# A minibinder against an Aurantimicrobium heme-degrading domain-containing protein

The binder covers a surface of loops and helices on its target, a heme-degrading domain-containing protein from Aurantimicrobium. It is 90 residues long and meets this surface mainly through the first two of its four helices.

Target sequence: MADQPELLADVAELETQLAELRFESLSHEDALALGMDLAARAEERNWPLAVSVFLGDQHVFRYACPGTSSENDDWIERKRKTVYKFQEPSFLVGQRLISQGKHFHTETGLDQSFAAHGGGFPLFVGDEFVGAVIASGVPQQDDHAIVVEALRAALDGE

Starting binder: LERLTQKERNRRNREMYRSGKINATLMEMLNDLENEFIMLAKSAKNGNKEGVKETIEMIIDALDDIFDYAEEHGLEVPVVEIVNMLLIVL

Here is the predicted structure of the unmutated complex.
């Protein structure tokens, strides 16, 4: 069965998302709107999703859908550390290494306070890295995809 | 044996999480396991027999960890969904 089109994240598509999903400007109000939209998308689907938005070191938005716990916040922090270190979506970091036959922790030497699972995405204003939006609670493809949906919607409103 | 796409596996795992049958940590352990199956598929496609052996051992270890964690925390293991990860290798 060669037809498993949903099996692997397409690294080229993830790289395209990183290159294209960038803001011209991103205020605290914009970050709030992004976080609220992402939370609303999760609530509409009845997904037990935790959502965070950071600008620099500031935690500017957090929402925890029913069914989540502090474990989701722990996983958000692990994904955030990966996004901040690589300035790439946490899904892209992980999937690129897998495509090369490499394991994230072994190849990078990073401890378990980092996670290369889907759900974290860097916030850029032009070429400037300014923060991250992160989700945790559903399978990694879903965590990543819902964040991208919210980013696309925010950019369409620019 | 019902054959499930990745989307169907994910939907079932989301439902298990919503109902409390699995938790956030077990969900992320399932993500790690799925990544091992993806790695297995790549090693097999490339004819890397050493990589295939190593990845199978990592899958076994990941499964042991999942079953131990689920037992310790009173959680369920989504066995049908895990077995369907084998389809990644095809």
């Amino acid at each position: 069965m060669a037809d498993q089109p949903e099996l692997l994240a397409d690294v080229a598509e993830l790289e395209t998302q990183l290159a294209e999903l960038r803001f011209e400007s991103l205020s605290h109000e914009d970050a709030l709107a992004l976080g609220m939209d992402l939370a609303a998308r999760a609530e509409e689907r009845n997904w037990p999703l935790a959502v965070s938005v950071f600008l620099g070191d500031q935690h500017v938005f957090r929402y925890a859908c029913p069914g989540t716990s502090s474990e989701n916040d722990d996983w958000i922090e692990r994904k955030r550390k990966t996004v901040y270190k690589f300035q790439e979506p946490s899904f892209l970091v992980g999937q690129r290494l897998i495509s090369q036959g490499k394991h994230f922790h072994t190849e990078t030497g990073l401890d378990q306070s980092f996670a290369a699972h889907g759900g974290g995405f860097p916030l850029f204003v032009g070429d400037e890295f300014v923060g991250a939006v992160i989700a945790s609670g559903v399978p990694q493809q879903d965590d990543h995809a819902i964040v991208v949906e919210a980013l696309r919607a925010a950019l369409d409103g620019e | 044996l019902e054959r499930l796409t990745q989307k169907e596996r994910n939907r079932r795992n989301r439902e298990m999480y919503r109902s409390g049958k699995i938790n956030a940590t077990l969900m992320e352990m399932l993500n790690d396991l799925e990544n091992e199956f993806i790695m297995l598929a790549k090693s097999a496609k490339n004819g890397n027999k050493e990589g295939v052996k190593e990845t199978i051992e990592m899958i076994i270890d990941a499964l042991d960890d999942i079953f131990d964690y689920a037992e310790e925390h009173g959680l369920e293991v989504p066995v049908v969904e895990i077995v369907n990860m084998l389809l990644i290798v095809l």

All structures and binding effects here are computed, so experiments might show something different. Each step mutates the parent, meaning the best binder so far, and is compared with it.

## Helix 2 and the edges of the site

Step 1. What happens on changing lysine 42 to isoleucine and leucine 87 to aspartate?

Prediction: The rank is about the same, so the parent stays. Lys42 hydrogen-bonds to the backbone of target Ser99, whereas Ile42 simply rests against target Ile98 and Ser99. Position 87 has little contact in either form.

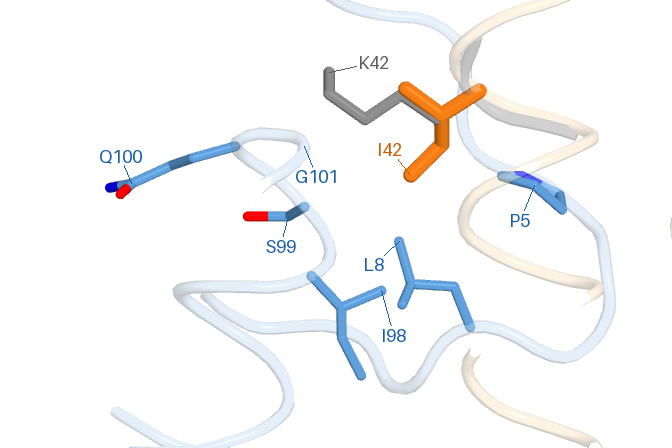
Lysine 42 to isoleucine, with the old side chain gray, the new one orange and target residues, including Ile98 and Ser99, blue. These views use one predicted model apiece and draw its polar contacts as dashes; the text goes by what most predictions agree on, which may be fewer bonds.

Step 2. How does the binder fare with arginine 18 to methionine and lysine 42 to arginine?

Prediction: It ranks lower. Met18 lies against target Asn46 and Pro48 but lacks the arginine's hydrogen bond to the Asn46 backbone. Arg42 reaches target Leu8 while losing the bond to Ser99. Either loss could contribute.

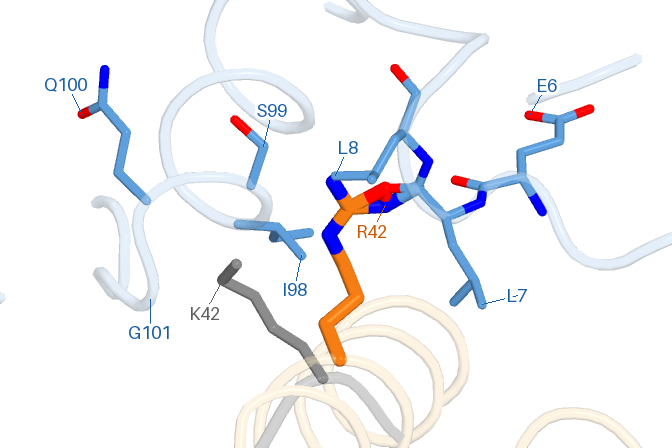
Lysine 42 to arginine, near target Leu8, Ile98 and Ser99.

Step 3. What follows from glutamate 34 to histidine and leucine 90 to tyrosine?

Prediction: Computed binding goes down. Glu34 hydrogen-bonds to target Gln141, which His34 only grazes. Position 90 hardly meets the target, so that missing bond is the likelier cause.

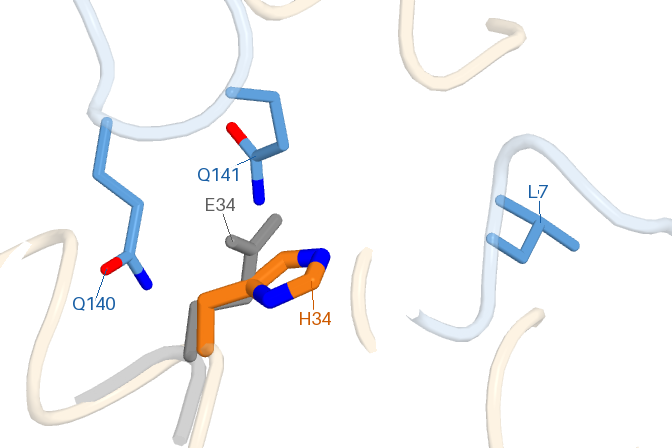
Glutamate 34 to histidine, beside target Leu7, Gln140 and Gln141.

Step 4. What is the effect of lysine 42 to valine with isoleucine 88 to aspartate?

Prediction: This design is predicted to bind better and becomes the parent. Val42 trades the contacts around target Ser99 for Pro5, whose nonpolar ring may suit a compact hydrophobic neighbour. Position 88 still only brushes target Leu7. Binder Glu28 and Glu34 also gain hydrogen bonds to target Ser136 and Gln140, respectively.

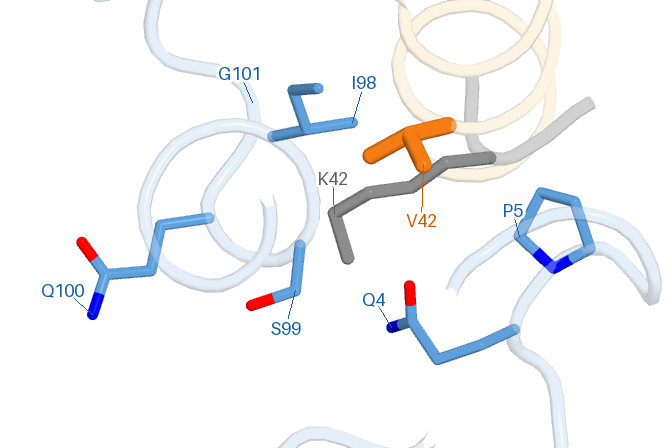
Lysine 42 to valine, with target Pro5, Ile98 and Ser99.

## Helix 1 and the loop that follows

Step 5. Does changing glutamine 6 to arginine and asparagine 23 to aspartate alter the ranking?

Prediction: It hardly moves, and the parent is kept. Arg6 stays against target Leu7 but leaves Gln141. Asp23 replaces a hydrogen bond to target Glu71 with a nearby like charge, at no evident net cost.

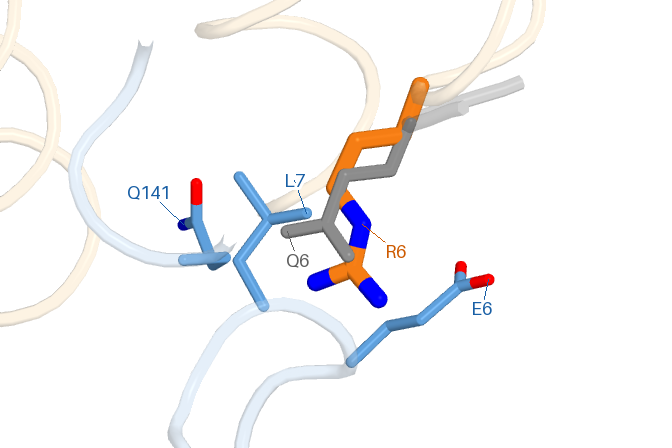
Glutamine 6 to arginine, near target Glu6, Leu7 and Gln141.

Step 6. What about asparagine 10 to lysine and arginine 14 to tryptophan?

Prediction: The variant is expected to be a weaker binder. Trp14 keeps contact with target Trp47 and Val138 but, being neutral, cannot reproduce the arginine's salt bridge to Asp142. Lys10 loses the asparagine's hydrogen bond to target Gln141 and its packing against Pro139.

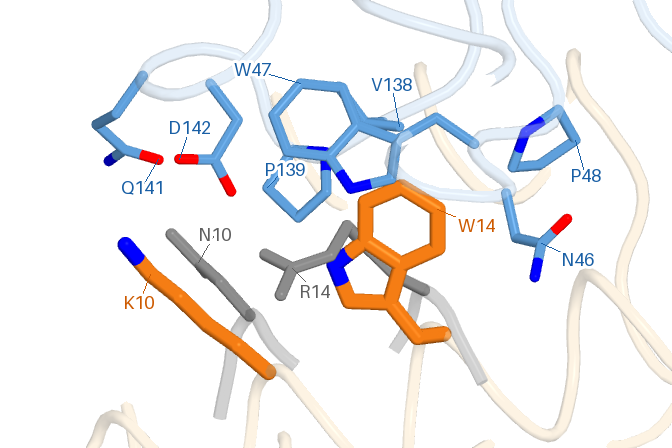
Arginine 14 to tryptophan and asparagine 10 to lysine, with target Trp47, Pro139, Gln141 and Asp142.

## Around target Gly101 and His103

Step 7. Where do glutamate 36 to leucine and glutamate 54 to glutamine leave the design?

Prediction: It comes out ahead, and both mutations carry forward. Position 36 only skims target His103 before and after, while position 54 loses its faint contacts. Binder Ile38 now meets target Pro5, but the contacts offer no clear explanation.

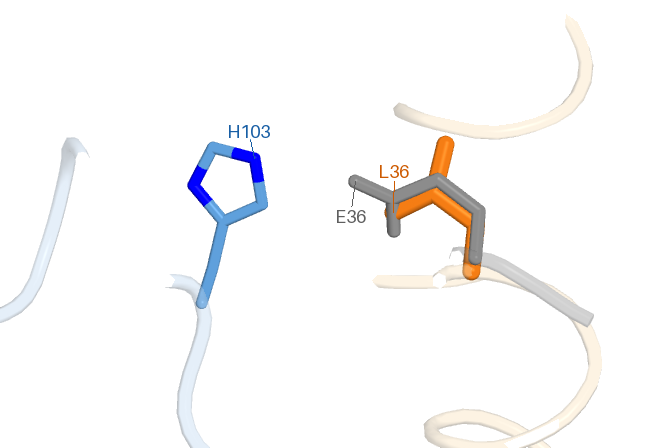
Glutamate 36 to leucine, beside target His103.

Step 8. How do asparagine 13 to leucine and serine 43 to asparagine affect binding?

Prediction: Computed binding goes up, giving a new parent. Both positions previously made only glancing contact. Leu13 now lays a nonpolar side chain against target Pro139, and Asn43, longer than serine, hydrogen-bonds to the backbone of target Gly101. Either or both may account for the gain.

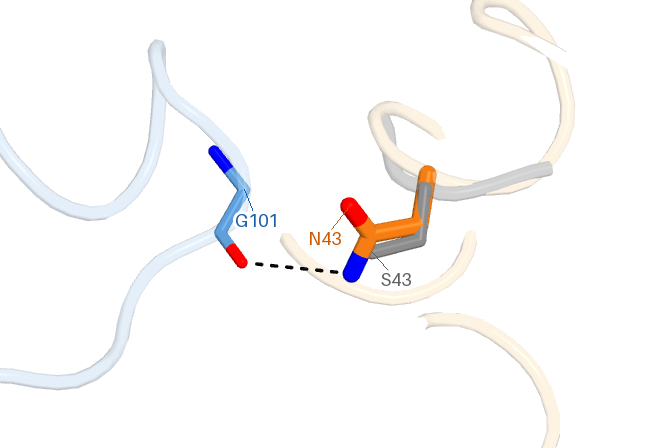
Serine 43 to asparagine, next to target Gly101.

Step 9. What comes of aspartate 32 to leucine and valine 42 to glutamate?

Prediction: The design is predicted to bind worse. Leu32 packs against target Trp75 and His117 but gives up a hydrogen bond to His103. Charged Glu42 makes only light contacts where valine sat against target Pro5 and Gly101.

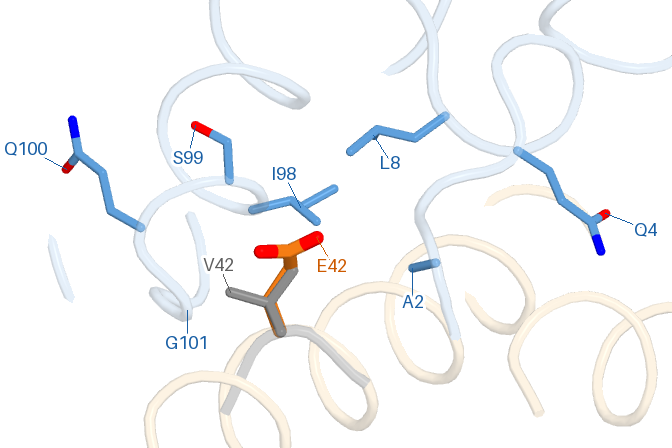
Valine 42 to glutamate, near target Leu8, Ile98 and Gly101.

## Around target Glu71, Trp75 and His117

Step 10. How does the binder respond to asparagine 23 to glycine and glutamate 28 to alanine?

Prediction: It ranks about level, so neither mutation is kept. Ala28 still touches target Trp75 but loses the salt bridge to Lys79 and the hydrogen bond to His117. Gly23 loses its bond to target Glu71. Removing a negative charge near target Asp143 may partly compensate, as may a new bond from the backbone of binder Thr25 to target Glu71.

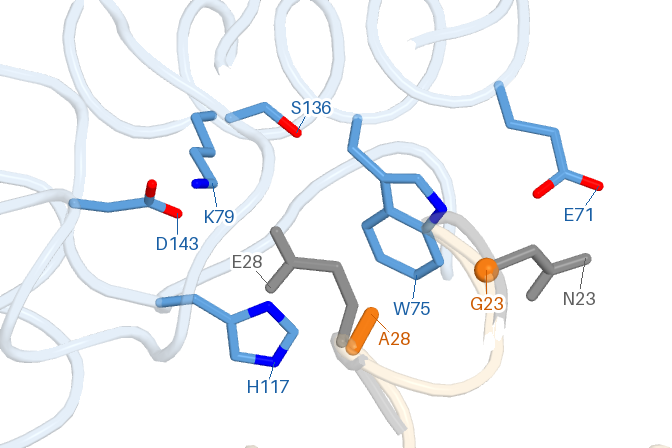
Glutamate 28 to alanine and asparagine 23 to glycine, with target Glu71, Trp75, Lys79 and His117.

Step 11. What happens with threonine 25 to valine and methionine 27 to phenylalanine?

Prediction: The variant ranks far lower. Valine resembles threonine in shape but has no hydroxyl, and the hydrogen bonds to target Glu71 and Trp75 disappear. Phe27 still meets target Val138 and Pro139, yet its rigid ring may crowd helix 1, since binder Leu13 loses contact with target Pro139.

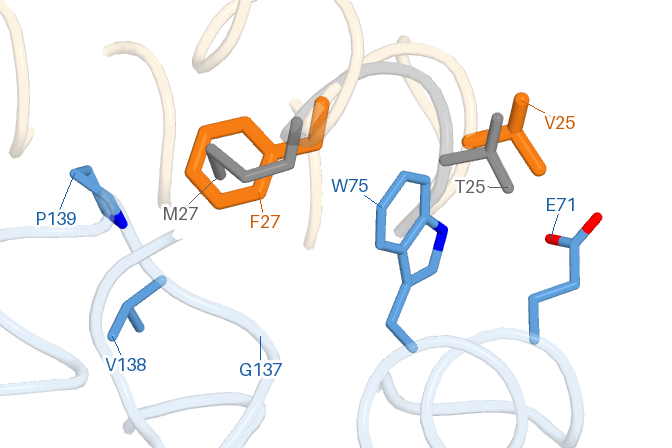
Methionine 27 to phenylalanine and threonine 25 to valine, near target Glu71, Trp75, Val138 and Pro139.

Step 12. What results from asparagine 23 to aspartate together with asparagine 31 to aspartate?

Prediction: Computed binding is essentially unchanged, as is the choice of parent. Asp31 preserves the packing against target His117 and Gln140 and the bond to the latter's backbone. Asp23 again loses the bond to target Glu71, which appears dispensable.

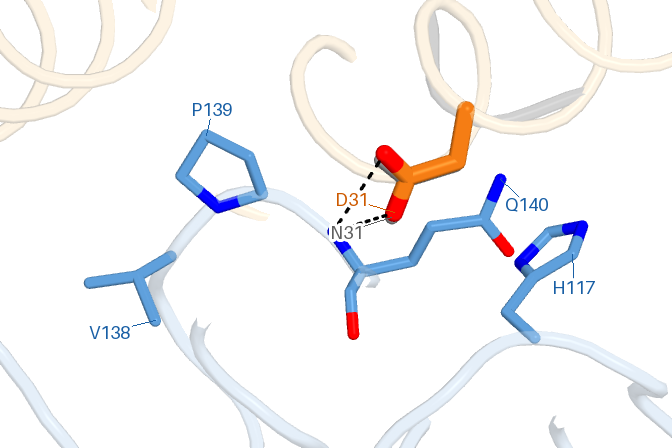
Asparagine 31 to aspartate, beside target His117 and Gln140.

Step 13. How do threonine 25 to aspartate and methionine 39 to glutamine compare with the parent?

Prediction: They come out roughly even and are not retained. Asp25 sits near the like charge of target Glu71 but, unlike valine, keeps a hydrogen bond to Trp75, which may explain the tolerance. Gln39 still contacts target Gly101 and His103, though no longer Ile98 or Lys102.

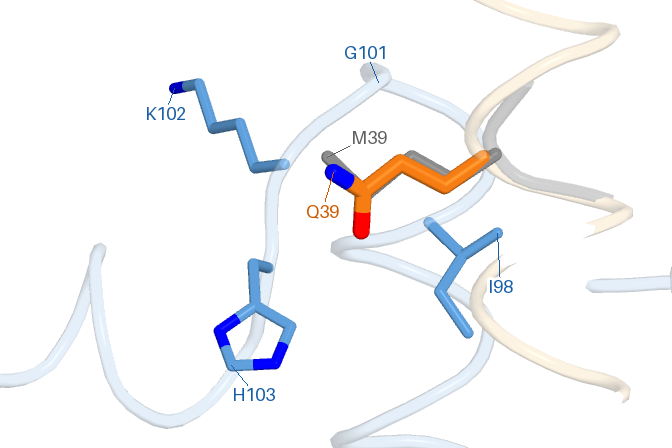
Methionine 39 to glutamine, with target Ile98, Gly101, Lys102 and His103.

## Along helices 1 and 2

Step 14. What do arginine 14 to glutamate and asparagine 43 to phenylalanine do?

Prediction: The pair comes out behind. Glu14 hydrogen-bonds to target Trp47, but puts a negative charge beside Asp142 where there was a salt bridge. Phe43 touches target Gly101 without bonding to its backbone. Both changes plausibly carry a cost.

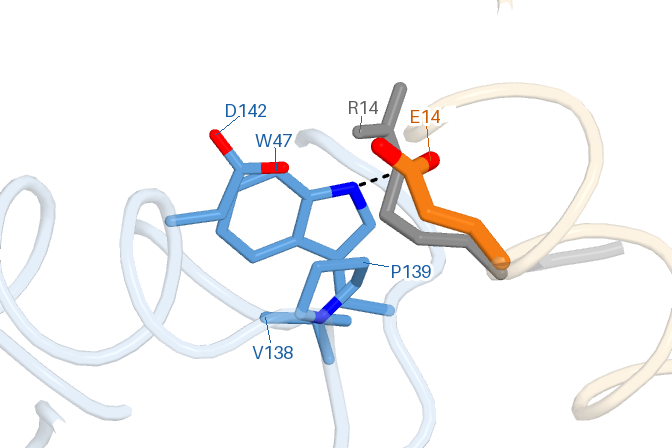
Arginine 14 to glutamate, near target Trp47 and Asp142.

Step 15. Where does a design with asparagine 10 to lysine and tyrosine 17 to alanine rank?

Prediction: It ranks higher and takes over as parent. Lys10 stays against target Pro139 and forms a salt bridge with Asp142, which it did not do alongside Trp14 in step 6. Ala17 gives up the tyrosine's hydrogen bond to target Asn72 and most of its contact with Pro48 and Gly137. The new bridge may outweigh these losses, or the smaller side chain may itself help.

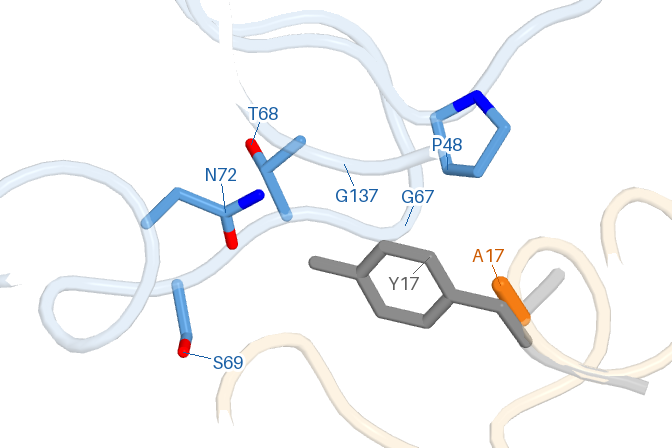
Tyrosine 17 to alanine, with target Pro48, Asn72 and Gly137.

Step 16. What is the outcome of glutamine 6 to tyrosine and arginine 9 to methionine?

Prediction: Computed binding holds about steady, and the parent remains. Tyr6 keeps contact with target Leu7 and hydrogen-bonds to target Gln141 in place of Glu6, perhaps an even trade. Met9 loses only a faint touch on target Leu7.

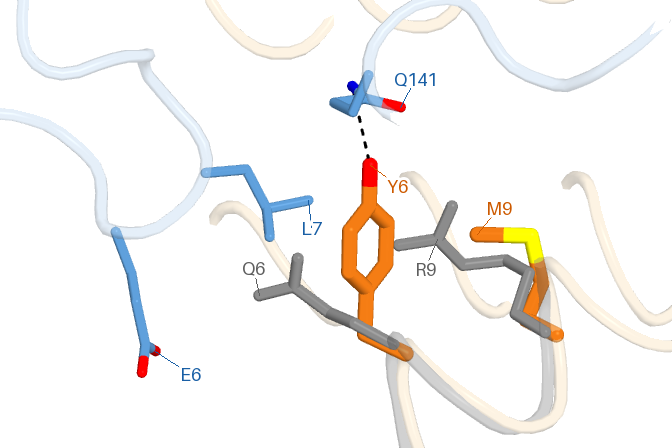
Glutamine 6 to tyrosine and arginine 9 to methionine, near target Glu6, Leu7 and Gln141.

Step 17. How does arginine 14 to leucine fare alongside methionine 27 to phenylalanine?

Prediction: A weaker binder is expected. Leu14 rests on target Trp47 and Pro48 but has no charge to pair with Asp142. Phe27 keeps the methionine's partners, while binder Leu13 parts from target Pro139, as in step 11.

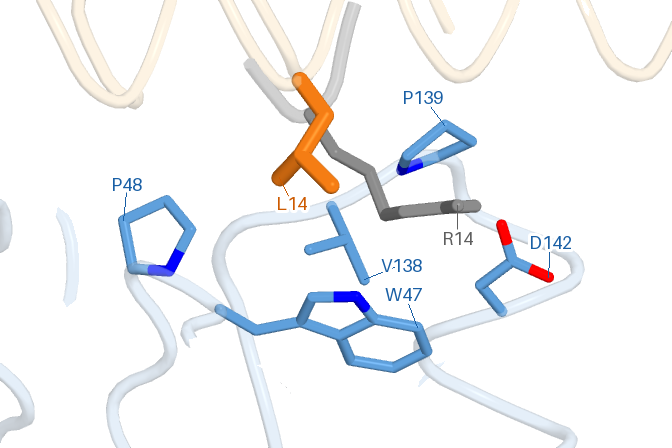
Arginine 14 to leucine, beside target Trp47, Pro48 and Asp142.

Step 18. What follows from aspartate 32 to glutamate and methionine 39 to isoleucine?

Prediction: The design ranks much like the parent, which stays. Glu32 keeps the hydrogen bond to target His103 and also reaches His117. Ile39 covers the same target residues as methionine, so both mutations largely preserve the local chemistry.

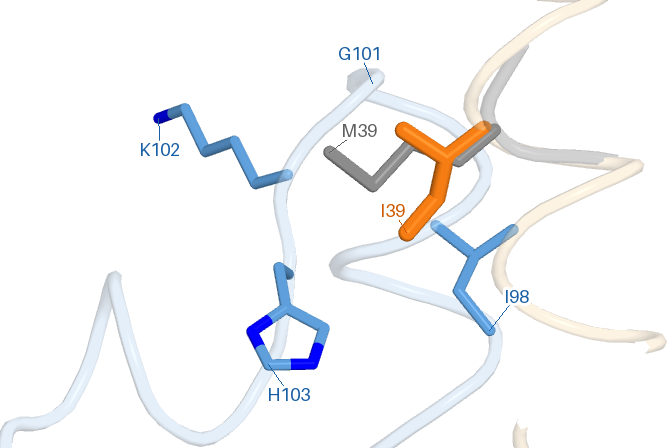
Methionine 39 to isoleucine, with target Ile98, Gly101, Lys102 and His103.

## The whole interface

The best design is the one from step 15, which ranks far higher than the start. It carries the mutations of steps 4, 7, 8 and 15, giving binder Lys10, Leu13, Ala17, Leu36, Val42, Asn43, Gln54 and Asp88.

Final binder: LERLTQKERKRRLREMARSGKINATLMEMLNDLENLFIMLAVNAKNGNKEGVKQTIEMIIDALDDIFDYAEEHGLEVPVVEIVNMLLDVL

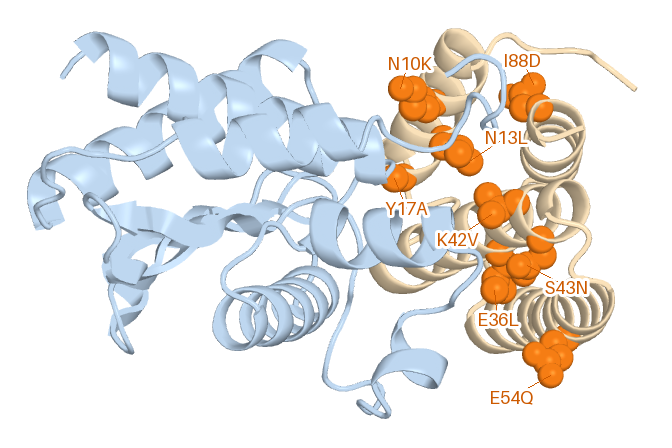
The final complex, with the target pale blue, the binder pale orange and side chains that differ from the start as orange spheres.

Because the mutations come in pairs, preferences at single positions are inferences. On binder helix 1, the predictions favor positive charge facing target Asp142, from Arg14 and, alongside it, Lys10. Around target Pro139 they favor nonpolar side chains, as in binder Leu13 and the flexible Met27 of helix 2.

Elsewhere on helix 2, they favor hydrogen-bonding side chains at 25 for target Trp75, at 34 for target Gln141 and at 43 for the backbone of target Gly101, with a compact nonpolar residue at 42 near target Pro5. Binder Asn35 and Ile38 also form part of the interface but are untested. Positions 6, 23, 28, 31 and 39 appear to tolerate the substitutions tried.

The lower-ranked designs suggest what to avoid in the binder: replacing Arg14, placing phenylalanine at 27, putting arginine or glutamate at 42, and removing the hydrogen bonds at 25, 32, 34 or 43.